# Fitting a helical minibinder to a CheY-like response regulator

How does a small protein hold on to a surface that is oily in one place and charged right beside it? That is the problem posed by this site on a CheY-like response regulator from Methanocella. Nonpolar helix side chains lie between acidic loops and a scattering of lysines and arginines, so a binder has to cover the oily part without stranding a charge.

The target sequence: MPMIECSPACRVGIAIVEDEKELVKVYEKAFSRRKIEICFIAYDGLEAVKLYLSCTPRPHAVLMDYRLPIMNGLEATSEIKKIDPEAKVIFLSADVSVRDDAMKAGAFAFLKKPASLKEILDTVQKALGRIPAV

The starting binder, 78 residues long: MSEEEYRREREEFDEMAQKILSILQLLSELADSEKAKAKVKILLRKVERVERSPNPESVHALRAEVPQMLAAVLSDLQ

The two are predicted to dock like this:
Amino acid sequence: MPMIECSPACRVGIAIVEDEKELVKVYEKAFSRRKIEICFIAYDGLEAVKLYLSCTPRPHAVLMDYRLPIMNGLEATSEIKKIDPEAKVIFLSADVSVRDDAMKAGAFAFLKKPASLKEILDTVQKALGRIPAV
Amino acid sequence: MSEEEYRREREEFDEMAQKILSILQLLSELADSEKAKAKVKILLRKVERVERSPNPESVHALRAEVPQMLAAVLSDLQ
Repeated sequence: MPMIECSPACRVGIAIVEDEKELVKVYEKAFSRRKIEICFIAYDGLEAVKLYLSCTPRPHAVLMDYRLPIMNGLEATSEIKKIDPEAKVIFLSADVSVRDDAMKAGAFAFLKKPASLKEILDTVQKALGRIPAV
Repeated sequence: MSEEEYRREREEFDEMAQKILSILQLLSELADSEKAKAKVKILLRKVERVERSPNPESVHALRAEVPQMLAAVLSDLQ
């Protein structure tokens, strides 16, 4: 099947940025059940920035954990927003004190961990801007 | 143990606990069989026990168990 060529504004799926491999496996299962495509998975903030830069088309949303090795999620969010001002980064943290910093860095949303699957999926749908077909 | 070592170990425990709690939250919503639900409940009890009385040995034991327990729950889904 040939790839559909997209304009620069075209987006596909989501990206997951999370250093815990077991949690990534759970995310993969959860999103697969909902037929949500995963554009890329990054295990640290620097990898996330590099993959975002090279990913074409861009993901609809980035699920960004705060505590990451090498480059944390706040730094990675800031770098991704420099690459793509329209990036929709869903920031996840157990530490609510970083909420204001995340929003200043350009995050689309902030979710307190542990976040429910429903809460994560609802936020992803908001980032997609979709109205589900009935 | 120095204060810096204690603080570092505490931060490592907090990060590990947060990761496990995130996994448990998602697994409790994914579990769709009685077998999977029972396994999630067992894992939750283990985490709660460590949270009430964390120490290096119990934290290490819990971390070692998580991959096995996750695999077991995932194998019971669909």

The binder's first helix runs across the site, with its third helix alongside. Each variant is compared with the parent, the best design up to that point. All structures and binding effects here are computed, not measured, and may be mistaken.

## P67A

With P67A, predicted binding is about the same. The proline, in the binder's third helix, rests against target E22, while alanine makes no lasting contact. That particular touch seems to contribute little, and the parent keeps its proline.

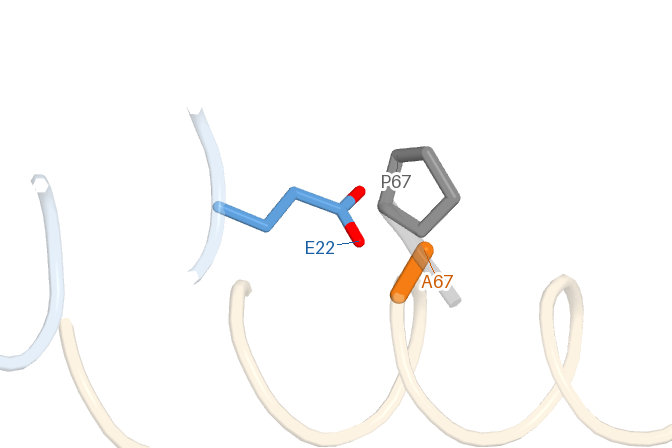
P67A beside target E22, with the old side chain in gray, the new one in orange and target residues in blue. Only one of the repeated predictions is pictured each time, with dashes for its possible hydrogen bonds; a bond that most other predictions lack is treated as absent in the text.

## E15K and M16K

Together, E15K and M16K leave the modelled interaction essentially unchanged. Binder E15, in the first helix, forms a salt bridge with target R67, which lysine gives up. Neither residue at position 16 holds on to the target. Elsewhere, binder L30 gains contact with target R33 and binder Q25 leaves target P114. The salt bridge may be dispensable, though other changes could mask its loss. Neither substitution is retained.

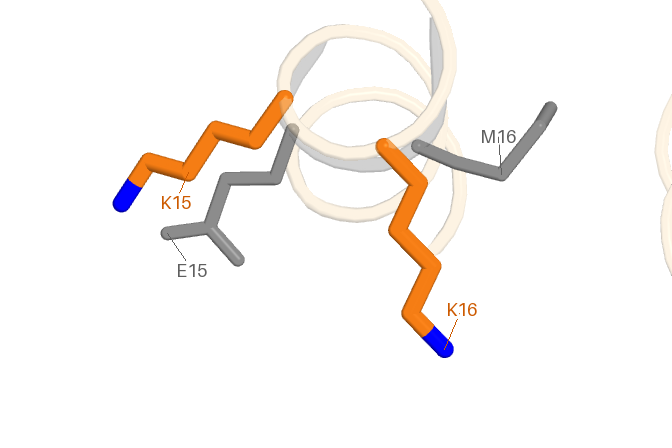
E15K and M16K, with the old binder overlaid on the new pose and no target residue near enough to draw.

## Q18M

Q18M makes no appreciable difference to predicted binding. In the first helix, glutamine touches target A94, and methionine extends that reach to K113 and P114. Meanwhile, binder E15 fits less closely against target R67. Covering more of these loops with a nonpolar chain brings no net benefit, so the parent stands.

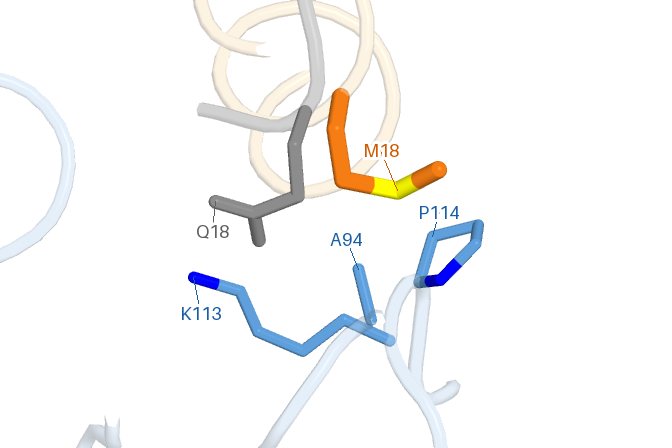
Q18M with target A94, K113 and P114.

## I23F

The I23F variant is expected to be a much weaker binder. The isoleucine, midway along the first helix, nestles against target E22 and L23. With phenylalanine, the complex has no reliable modelled arrangement, so there are no new contacts to interpret. A rigid ring may simply be too big for this space. Isoleucine stays.

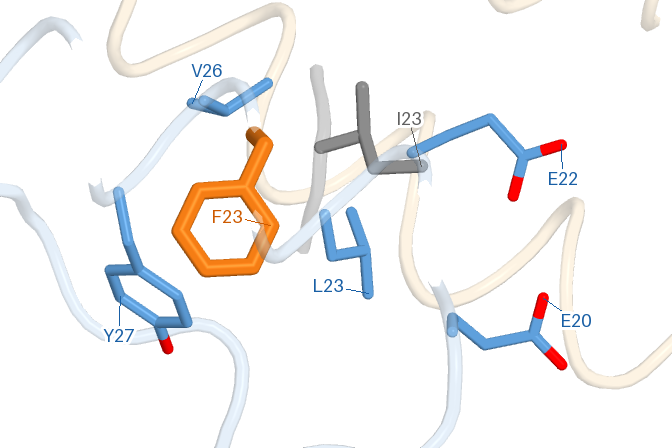
I23F with target E20, E22, L23, V26 and Y27.

## Q25M

Predicted binding holds level with Q25M. Both glutamine and methionine lie against target P114 and S116 from this position in the first helix. They are similar in length, which may matter more here than polarity. The substitution is set aside.

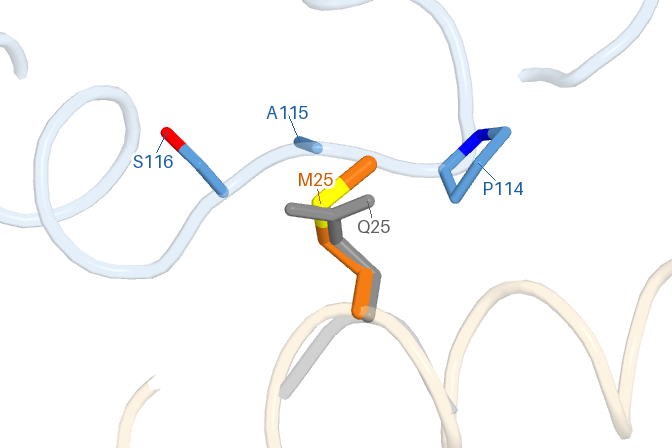
Q25M with target P114, A115 and S116.

## P67V

P67V is predicted to improve binding. Valine meets target E22 just as proline does, and the only new contact brings binder E15 near the like-charged target D19, hardly an obvious benefit. Removing proline might ease the third helix, but alanine also removes it and gives no gain. Valine's branched side chain may therefore fit better against the glutamate's carbon stem. This variant becomes the parent.

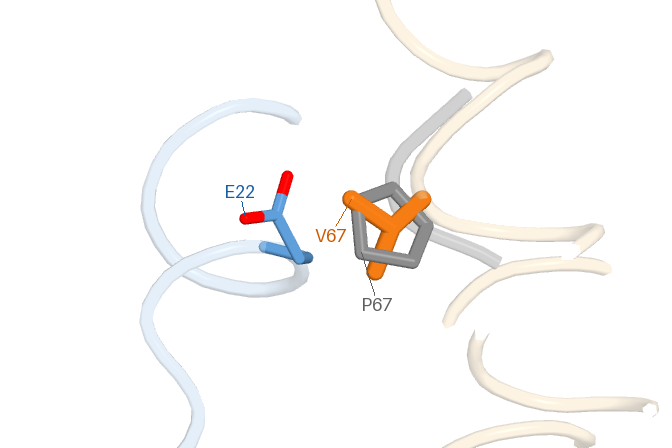
P67V next to target E22.

## L30W

With L30W, the modelled interaction gets far weaker. Leucine, at the end of the first helix, sits against target A30 and L117, and its backbone hydrogen-bonds to target R33. Tryptophan touches target V26, K29, A30 and L117, but that hydrogen bond disappears, as does the salt bridge from binder D32 to R33. The bulky ring plausibly forces an awkward fit despite its wider reach. It is not carried forward.

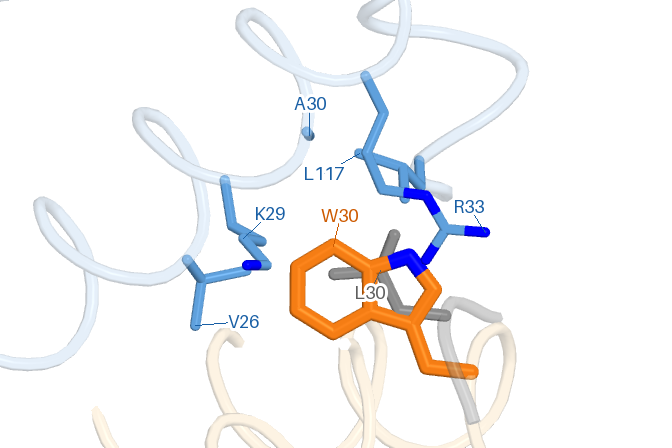
L30W with target V26, K29, A30, R33 and L117.

## L21R and L70I

Combining L21R and L70I makes predicted binding stronger. Position 21, in the first helix, only grazes target P114 before and after. In the third helix, L70 contacts target E22, K25 and V26, while isoleucine keeps just E22 and V26. Binder S22 also loses touch with target L23, and the backbone bond from binder L30 to target R33 goes. These contacts do not explain the gain, and neither substitution is tested alone. Both enter the parent.

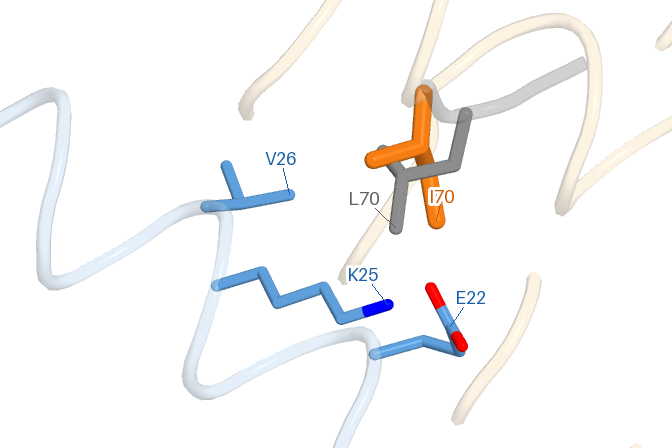
L70I with target E22, K25 and V26.

## M16K and Q18E

The variant carrying M16K and Q18E is expected to be a stronger binder. Position 16 again makes no persistent contact. At binder position 18, glutamine lies against target A94 and K113; glutamate keeps both and adds a salt bridge to K113, although it also sits near the acidic target D65. The new charge pair is a plausible source of the gain, but its effect cannot be separated from that of M16K. Both are kept.

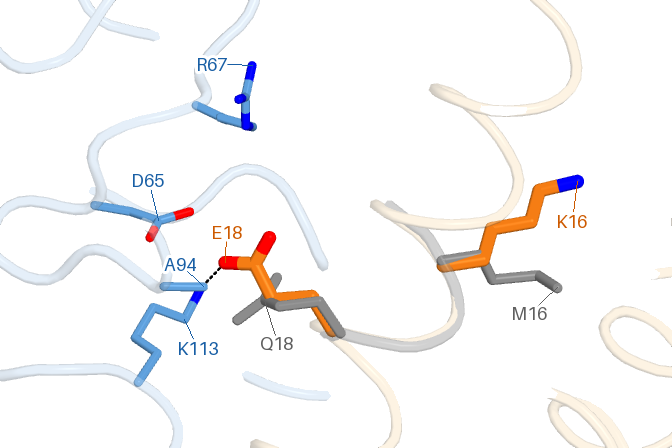
Q18E and M16K, with target D65, R67, A94 and K113.

## L30M, R63F, D76A and Q78N

When L30M, R63F, D76A and Q78N come together, the modelled interaction gets stronger. In this parent, binder L30 touches only target A30, whereas methionine spreads across target V26, K29, A30 and L117. These are the residues tryptophan reaches, but a slim, flexible chain may meet them with less strain.

In the third helix, R63F trades a salt bridge with target E20 for a ring lying against target E20 and E22, and binder K16 now pairs with E20 instead. Position 76 has no stable contact either way, and the binder's last residue shifts from brushing target K29 to brushing R33. Positions 30 and 63 look the likeliest contributors, though no substitution is isolated. All four pass into the parent.

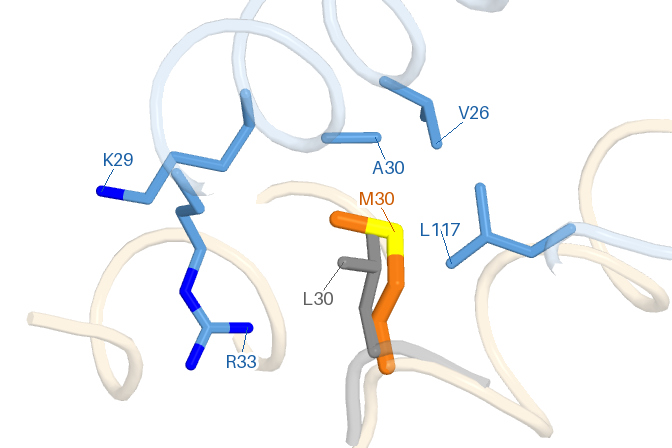
L30M with target V26, K29, A30, R33 and L117.

## M30E and F63Y

M30E with F63Y is predicted to impair binding. Glutamate at binder position 30 forms salt bridges with target R33 and R34 and still touches A30, but lets go of V26, K29 and L117. Tyrosine at 63 hydrogen-bonds to target E20 and loses E22. Binder S22 regains target L23. Both substitutions exchange nonpolar coverage for polar bonds, which may not repay the cost of shedding water. Either could be responsible, and neither is adopted.

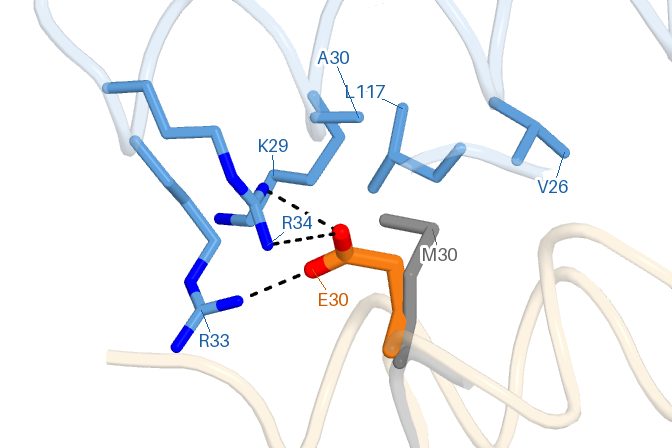
M30E with target V26, K29, A30, R33, R34 and L117.

## K19Q and V67I

Predicted binding is weaker with K19Q and V67I. Binder K19 reaches from the first helix into an acidic cluster, forming salt bridges with target E18, D19 and D65 despite the nearby target K113. Glutamine still touches target E20, but offers only a hydrogen bond to D19 in place of the bridges. Isoleucine at 67 contacts target E22 as valine does, and binder R21 settles against target P114. The lost positive charge is the likelier cause, though V67I may contribute. The parent is unchanged.

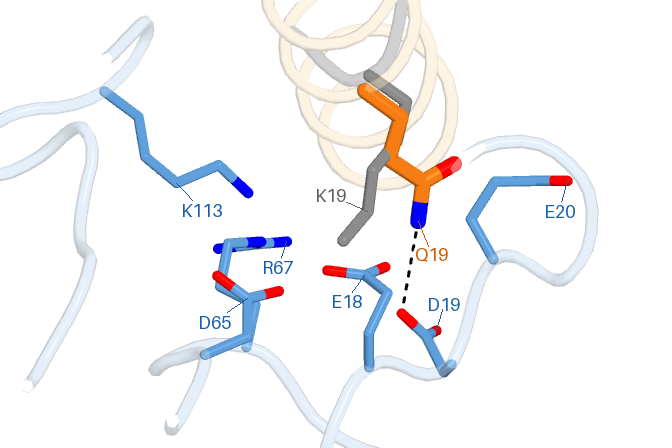
K19Q with target E18, D19, E20, D65, R67 and K113.

## E18K, E29Y, M30T and L77Y

The combination of E18K, E29Y, M30T and L77Y is predicted to impair binding severely. No dependable docked structure emerges, so only the parent's contacts offer clues. Binder E18 pairs with target K113, which lysine would be expected to repel. Binder E29 lies against target S116 and L117 and hydrogen-bonds to the backbone of L117 and K118, a geometry tyrosine is unlikely to copy. Threonine lacks the reach of M30, and L77Y enlarges a residue in the binder's tail that leans on target K29 and R33. The blame cannot be apportioned, and all four are dropped.

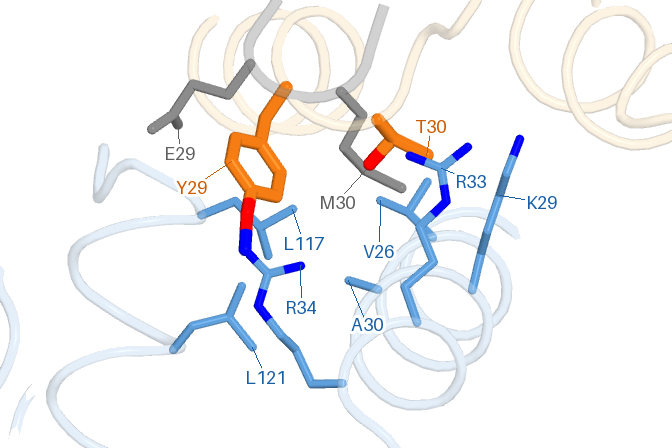
M30T and E29Y with target V26, K29, A30, R33, R34, L117 and L121.

## R8E

R8E has no clear effect on predicted binding. This position, early in the first helix, does not engage the target with either charge. Binder R21 gains contact with target P114, and the salt bridge from binder E15 to target R67 lapses, again suggesting that it is dispensable. The parent keeps its arginine.

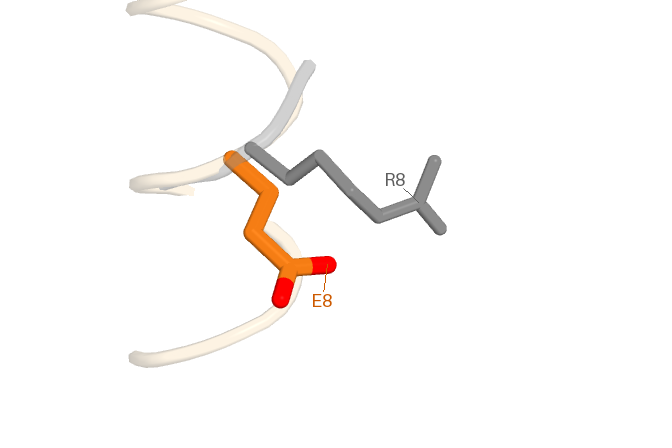
R8E, with no target residue close enough to draw.

## L26K

L26K makes predicted binding much weaker. The leucine, in the first helix, fits against target V26, Y27 and L117, the heart of the oily patch. Lysine touches all of these, adds target L23 and hydrogen-bonds to the backbone of target A115. However, binder L27 and M30 both lose target V26, and binder Q25 loses target S116. Burying a charge without an acidic partner probably costs far more than the hydrogen bond returns. Leucine remains.

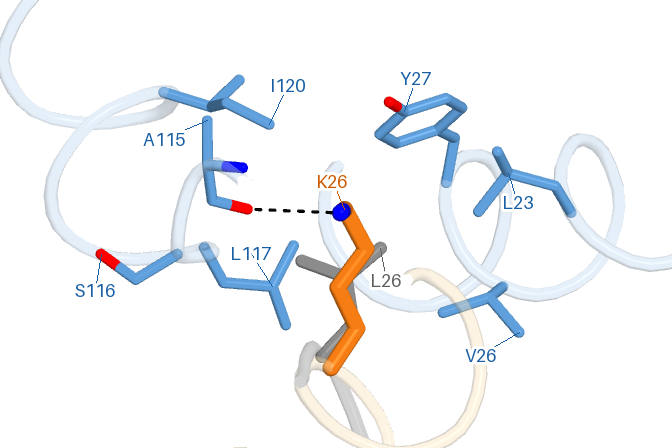
L26K with target L23, V26, Y27, A115, S116, L117 and I120.

## Q25R and L44Q

With Q25R and L44Q, the design is expected to be a weaker binder. Arginine keeps glutamine's contacts with target P114 and S116 and adds a hydrogen bond to the P114 backbone. Position 44, in the binder's second helix, stays clear of the target. Binder D32 recovers its salt bridge with target R33, while binder M30 slips off target V26. The contacts give no clear explanation; L44Q might unsettle the binder's own fold, or arginine might shift the fit. Neither is kept.

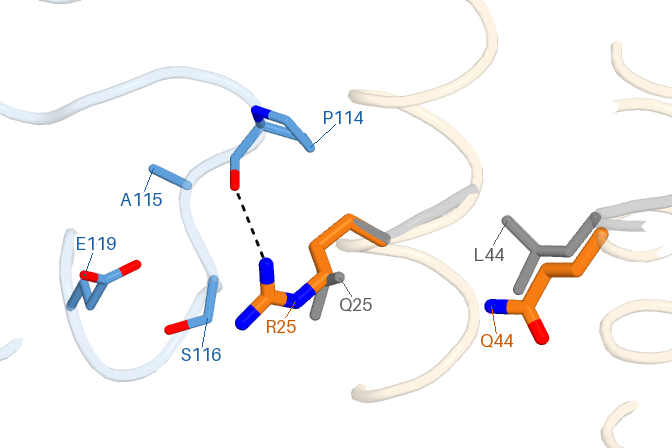
Q25R and L44Q, with target P114, A115, S116 and E119.

## The final design

The best design overall is the variant that introduces L30M, R63F, D76A and Q78N, having inherited P67V, L21R, L70I, M16K and Q18E. Its predicted binding is far stronger than that of the starting binder, and its interface is modelled with confidence.

The final sequence: MSEEEYRREREEFDEKAEKIRSILQLLSEMADSEKAKAKVKILLRKVERVERSPNPESVHALFAEVVQMIAAVLSALN

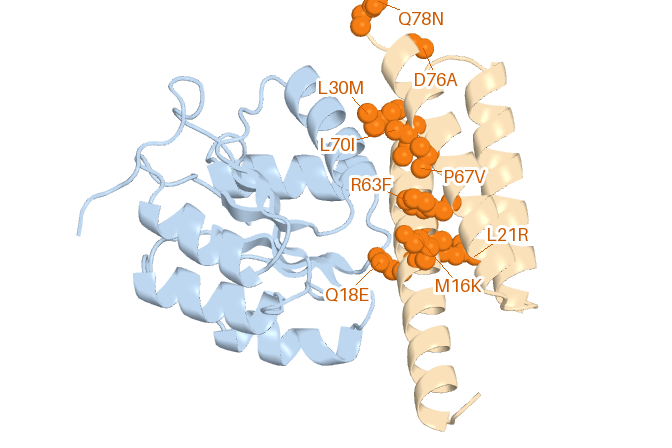
The whole final complex, with the target in pale blue, the binder in pale orange and side chains that differ from the start as orange spheres.

## What this target wants

The predictions favor a nonpolar, aliphatic stripe along the binder's first helix. Binder I23, L26, L27 and M30 together cover target L23, V26, Y27, A30 and L117. From the third helix, binder F63, V67 and I70 add nonpolar cover around target E20, E22 and V26, while binder L74 and L77 lean on target K29. Of these, only the gain from V67 is isolated.

Around that stripe, the favored designs give each charge a partner: binder K19 in the cluster of target E18, D19 and D65, binder E18 beside target K113, binder K16 beside target E20, and binder E29 at the backbone of target L117 and K118. These assignments rest on modelled contacts and grouped substitutions. Binder positions 8 and 15 appear more forgiving, and position 25 accepts glutamine or methionine.

The clearest things to avoid, according to the predictions, are a large ring at binder position 23 or 30 and a buried lysine at 26. With less certainty, they also argue against removing the charge at 19 or trading nonpolar coverage at 30 and 63 for polar bonds. On this surface, touching more residues counts for less than bringing the right shape and chemistry to each spot.